Biochemist: The target is a DUF2853 domain-containing protein from Notoacmeibacter, possibly just one domain of it, and the binder is a 92-residue minibinder.

Target sequence: MAKYAEQLKSYDKDADMAVLETIEKRYASVLARRETRTVACSQKSERETVAKNWAQDKLGVSYEDGIKAVEAMCAMMKGTRAKNRAVFYYLVAKKLDKLDTVRKM

Starting binder: GSVKDDLLEKAVDSQNFAVKVIRENESELLPEDKEILRYLLELAEELEEPKRSEEAIFREILEEIERMESKFSEKMKKRLKDRKEVLKKVVA

What is the site like?

Structural biologist: It is mostly loops, rich in arginine and lysine. Binder helix 1 runs along target residues R33 to Q43 and sets acidic side chains against the target's K78, R81 and K83, while helix 2 meets the target's R34 and R37. All structures and binding changes here are computed predictions, with no measurement to confirm them.

Biochemist: The first round makes K20→R in binder helix 1. What happens?

Structural biologist: The modelled interaction is about the same, so the starting design remains the current lead. Lysine rests against the target's T36. Arginine adds a hydrogen bond to the backbone of target E35 and a salt bridge to target E46, but also approaches the target's R85, where repulsion may offset the gains.

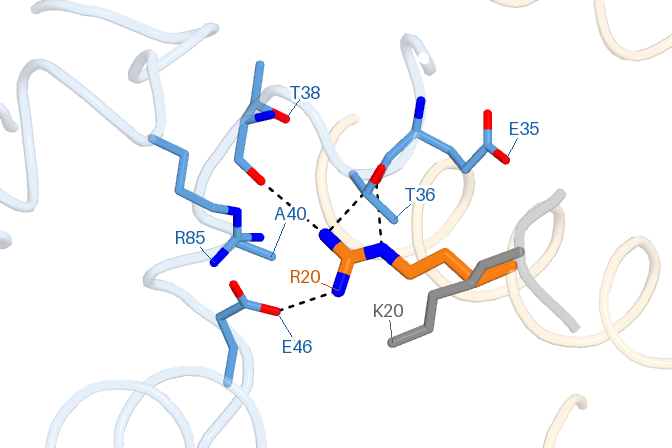
K20→R, with the old side chain gray, the new one orange, and target residues including E35, T36, E46 and R85 blue. Only one of the repeated predictions is pictured each time, with dashes for its possible hydrogen bonds; the description keeps to bonds found in a majority of the models.

Biochemist: What about L8→D, in the same helix?

Structural biologist: The modelled interaction gets much weaker. Leucine lies against the target's R81, while the variant has no reliable pose. An acid might seem a natural partner for arginine, but this spot may need a nonpolar surface against arginine's long side chain.

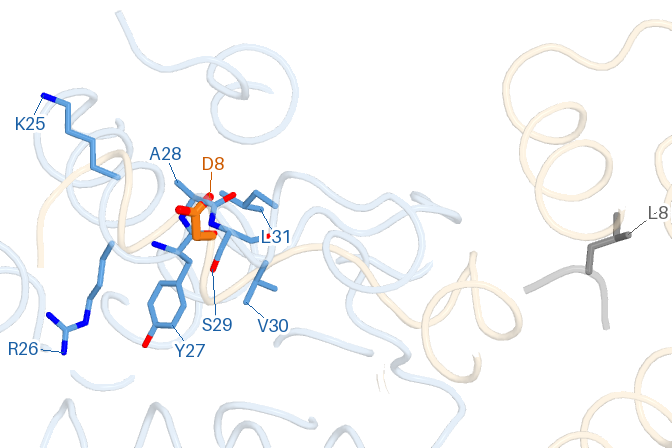
L8→D laid onto the earlier design's pose, with target residues K25 through L31.

Biochemist: And N16→V together with K20→R?

Structural biologist: The pair strengthens the modelled interaction and becomes the current lead. Valine, also in helix 1, gives up asparagine's hydrogen bond to target R34 but stays against target E35. Binder R20 again reaches target E46, and binder F17 settles onto the target's A40 and Q43. Since K20→R alone changes little, valine appears to make the difference, at least alongside arginine, perhaps because a compact nonpolar group fits better here.

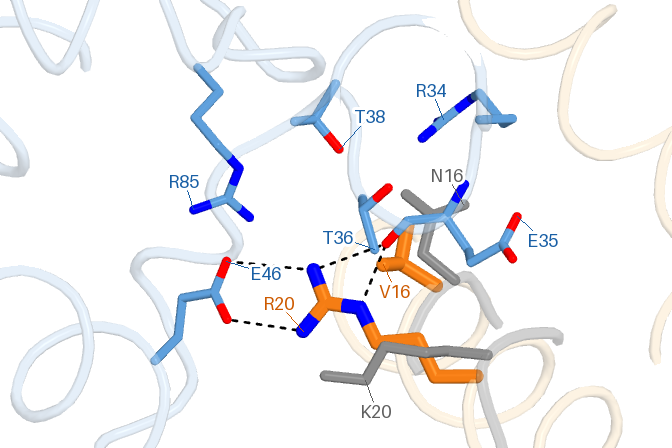
N16→V and K20→R, with target R34, E35, T36, T38, E46 and R85.

Biochemist: How does V16→Y fare with E48→F in helix 2?

Structural biologist: Far weaker in the model, and the binder cannot be placed with confidence. Phenylalanine cannot make glutamate's salt bridges to target R34 and R37, and tyrosine may be too bulky beside target E35. Either could be responsible.

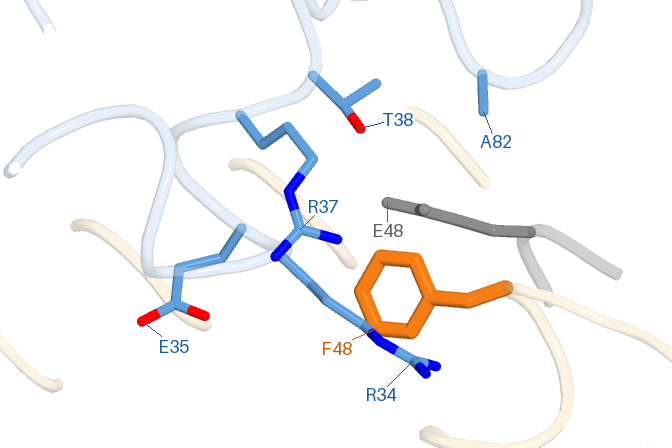
E48→F, with target R34, E35, R37, T38 and A82.

Biochemist: What does V19→L do in helix 1?

Structural biologist: The modelled interaction gets stronger, so L19 joins V16 and R20 in the current lead. Both valine and leucine lean on target E35, and leucine's longer reach may give a snugger fit. Elsewhere, binder D13 gains packing against target Q43, and binder E48 against target A82.

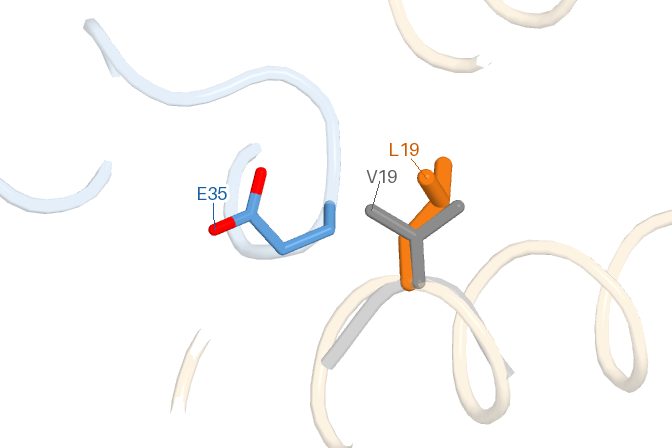
V19→L beside target E35.

Biochemist: Next is K10→E in helix 1, with E49→F in a loop.

Structural biologist: That weakens the modelled interaction. Binder K10 only grazes target S42, whereas glutamate hydrogen-bonds to it and to neighbouring Q43. Binder E49 has no lasting partner, whereas phenylalanine reaches the target's K3 and Y4. However, binder L8 loses target R81 and binder R83 loses target Q43, so the new contacts may come at the cost of more useful ones.

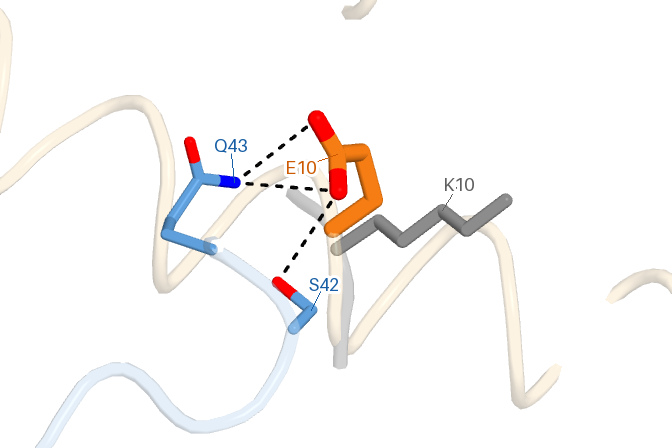
K10→E, with target S42 and Q43.

Biochemist: Suppose E49→F comes with F17→V in helix 1?

Structural biologist: Then the modelled interaction is much weaker. Binder F17 spans the target's A40, Q43 and E46, and valine keeps only Q43. This time binder F49 finds no stable contact. This round alone cannot separate the two effects.

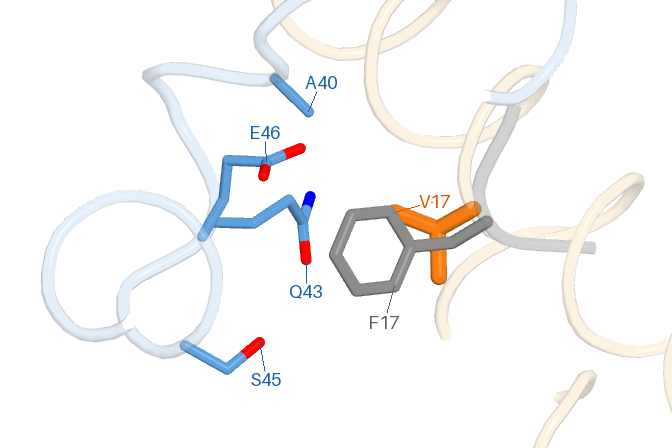
F17→V, with target A40, Q43, S45 and E46.

Biochemist: And D13→L with F17→Y, both in helix 1?

Structural biologist: The modelled interaction weakens sharply, leaving no trustworthy pose. Binder D13 hydrogen-bonds to the backbone and side chain of target S42, which leucine's side chain cannot do. That is a plausible cause, though tyrosine's added hydroxyl could also interfere.

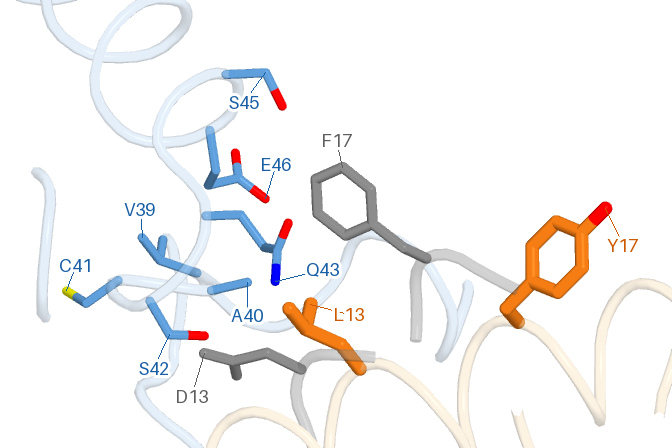
D13→L and F17→Y, with target V39 through Q43, S45 and E46.

Biochemist: In helix 2, what comes of E45→R with E48→D?

Structural biologist: A much weaker modelled interaction. Binder E45 forms a salt bridge with target R37; arginine loses it and puts positive charge beside target R34. The shorter aspartate at binder position 48 still pairs with R34 but not R37. Together they seem to undo the charge match with this basic patch.

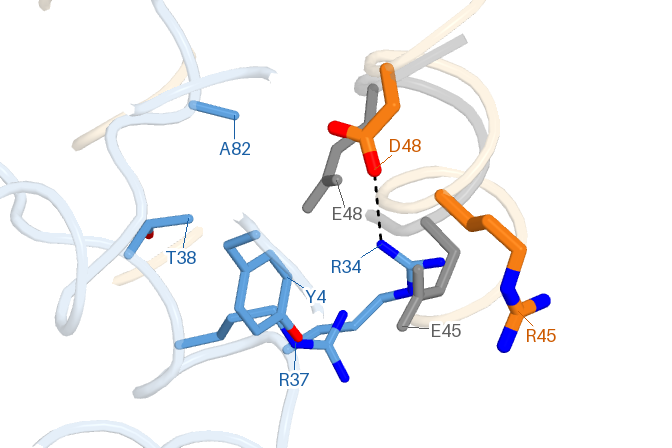
E45→R and E48→D, with target Y4, R34, R37, T38 and A82.

Biochemist: What about D33→E, earlier in that helix?

Structural biologist: The modelled interaction comes out weaker. Neither residue holds a contact with the target, so there is no direct explanation, although binder L19 slips off target E35 and binder R83 loses target Q43.

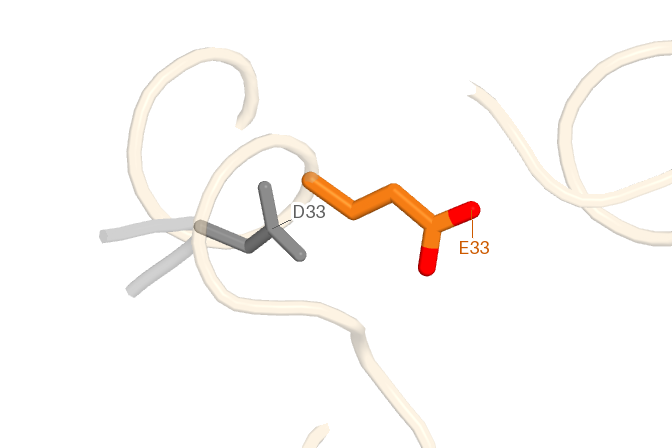
D33→E, with no target residue near enough to draw.

Biochemist: And K51→E, in a binder loop?

Structural biologist: Again the modelled interaction weakens. Neither side chain engages the target consistently. Binder L8, D13 and L19 lose packing while other contacts form, but the link to the mutation is unclear.

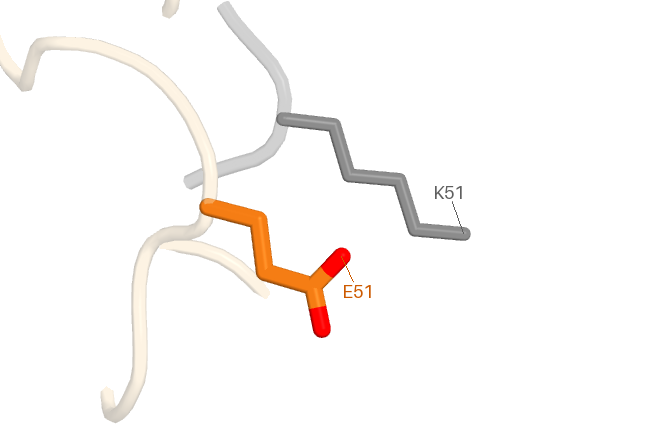
K51→E, with no target residue within drawing range.

Biochemist: How does E45→L do on its own?

Structural biologist: It makes the modelled interaction far weaker. Glutamate lies along target R34 and pairs with target R37, while leucine hardly reaches either. Taken with the earlier arginine variant, this suggests the position needs negative charge.

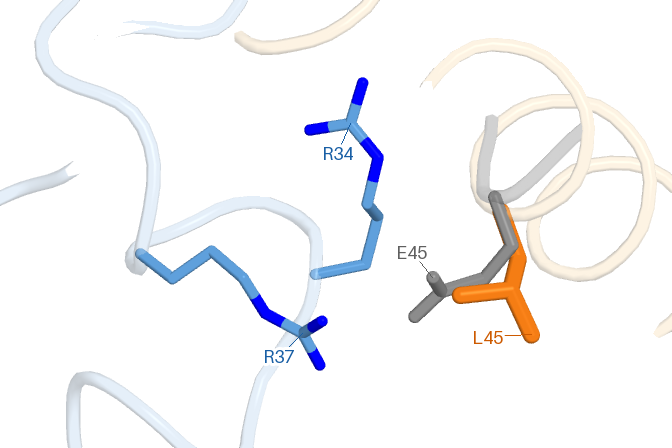
E45→L, with target R34 and R37.

Biochemist: What follows from F17→Y with R20→S?

Structural biologist: The modelled interaction gets weaker. Tyrosine merely brushes target Q43, without phenylalanine's broader packing. Serine still touches target E35, but lacks arginine's hydrogen bond to that backbone and its salt bridge to target E46. Both losses may contribute.

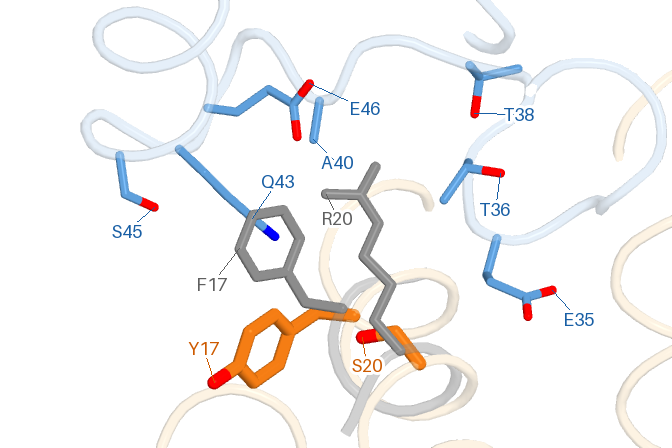
F17→Y and R20→S, with target residues including E35, A40, Q43 and E46.

Biochemist: And F17→V alone?

Structural biologist: The modelled interaction is essentially unchanged, and the current lead keeps F17. Valine holds target Q43 without A40 or E46, while binder V16 and R20 pick up target T38 and T36, respectively, perhaps compensating. The ring thus seems dispensable, and the large drop when this mutation accompanies E49→F points to E49→F or to the combination.

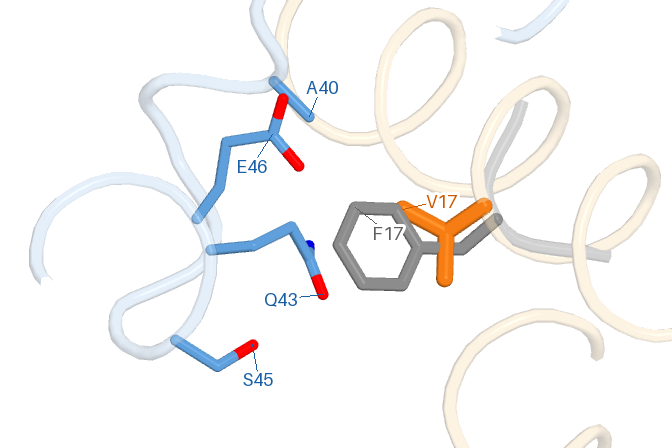
F17→V beside target A40, Q43, S45 and E46.

Biochemist: What about K10→E with D13→E?

Structural biologist: Together they weaken the modelled interaction. Binder position 10 only skims target S42 either way. Binder E13 keeps the hydrogen bonds to S42 and reaches the target's C41 backbone and K83. But binder E9 loses its salt bridge to target K78, and binder F17 leaves target A40 and E46. The longer acid may shift the helix, though neither mutation is isolated.

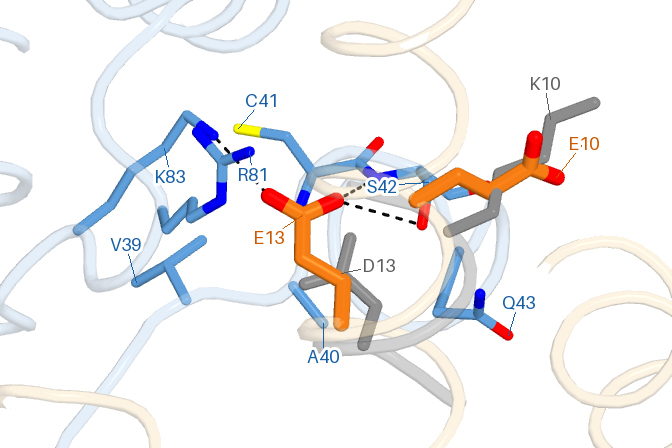
K10→E and D13→E, with target V39 through Q43, R81 and K83.

Biochemist: Now R20→K, with E64→Q in helix 3?

Structural biologist: The result is a weaker modelled interaction. Lysine keeps the salt bridge to target E46 but not the hydrogen bond to target E35's backbone, and binder F17 and L19 lose packing. Binder position 64 has no regular target contact before or after, so lysine is the likelier cause.

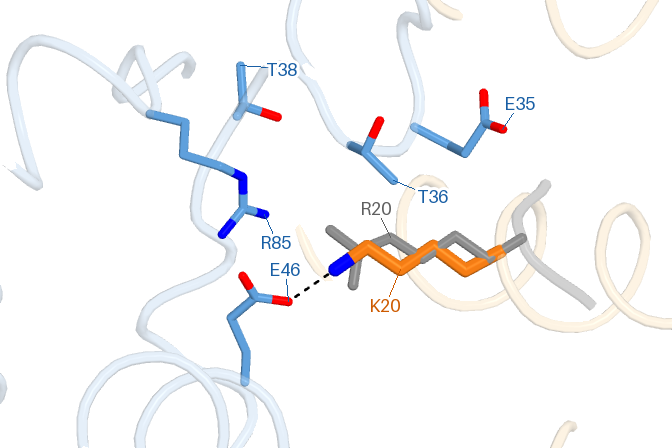
R20→K, with target E35, T36, T38, E46 and R85.

Biochemist: And R20→K with S14→N in helix 1?

Structural biologist: Here too the modelled interaction is weaker. Serine and asparagine both sit at the fringe of target Q43. Lysine again misses the backbone of target E35, and binder L19 again loses that residue. The repetition suggests arginine matters in the current lead, although both rounds include a second mutation.

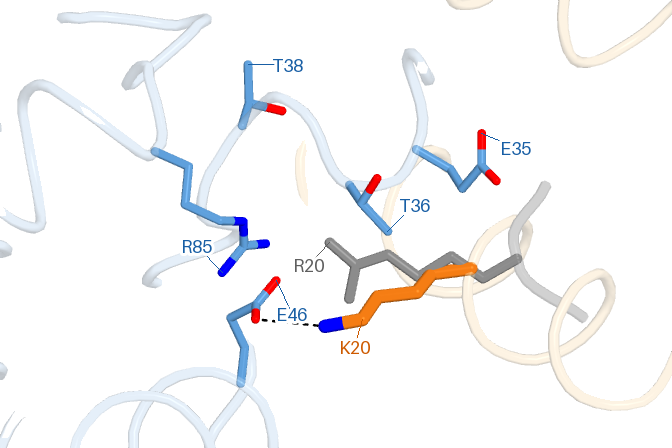
R20→K near target E35, T36, T38, E46 and R85.

Biochemist: What does R83→H do in binder helix 4?

Structural biologist: It weakens the modelled interaction. Arginine hydrogen-bonds to target Q43, whereas histidine, probably too short, makes no persistent contact.

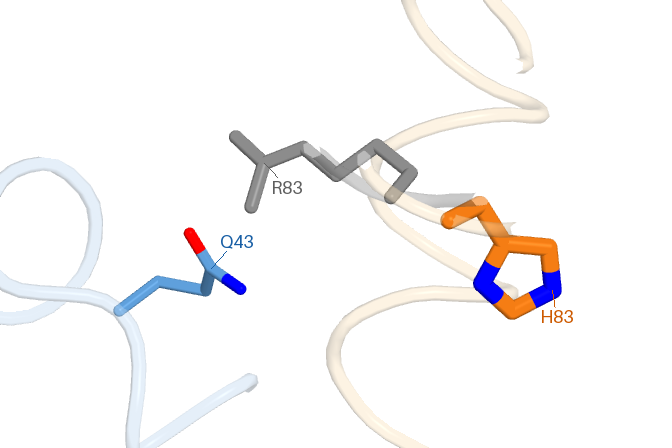
R83→H, with target Q43.

Biochemist: And E48→W?

Structural biologist: The modelled interaction becomes much weaker. Tryptophan lies against target R34 and hydrogen-bonds to target T38, but glutamate's salt bridges are gone. Binder E45 also switches its salt bridge from target R37 to R34, and binder A44 loses its backbone hydrogen bond to R34. Aromatic bulk apparently cannot replace the charge.

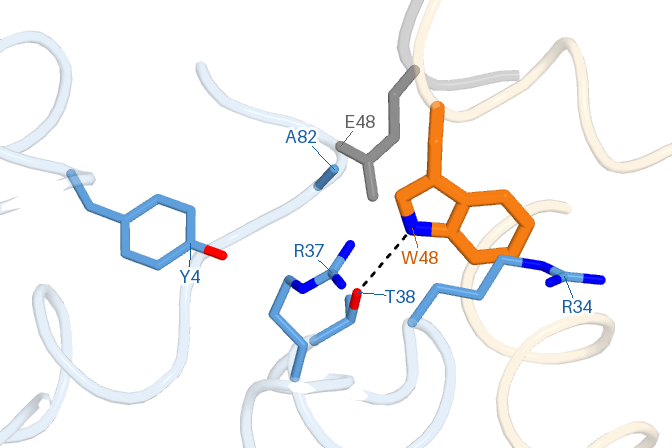
E48→W, with target Y4, R34, R37, T38 and A82.

Biochemist: Which design is best overall?

Structural biologist: The one carrying N16→V, V19→L and K20→R. Its modelled interaction is much stronger than the starting design's, and its interface is predicted with confidence.

Final binder: GSVKDDLLEKAVDSQVFALRVIRENESELLPEDKEILRYLLELAEELEEPKRSEEAIFREILEEIERMESKFSEKMKKRLKDRKEVLKKVVA

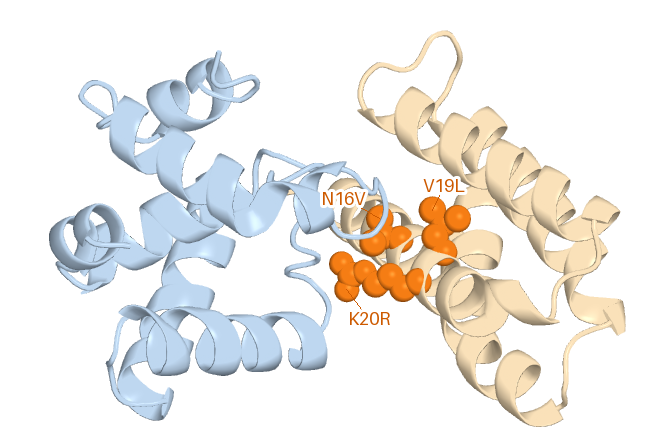
The whole final complex, with the target pale blue, the binder pale orange and the side chains that differ from the start as orange spheres.

Biochemist: So what does this target want from a binder?

Structural biologist: The predictions favor glutamates at binder positions 45 and 48, facing the target's R34 and R37. Along helix 1, they favor leucine at 8 against target R81, aspartate at 13 for target S42, and valine at 16 and leucine at 19 against target E35. In that setting they prefer arginine at binder position 20, reaching the target's E35 backbone and E46, and another at binder position 83 for target Q43. Binder position 17 accepts phenylalanine or valine. The binder's D5, D6, E9 and E54 complement the target's K78, R81 and K83, though no round mutates them.

The predictions argue against removing the helix 2 acids at the interface, putting an acid at binder position 8 and, less certainly, putting phenylalanine at 49. Even mutations away from the interface can weaken predicted binding, and any new contact has to be weighed against those it displaces.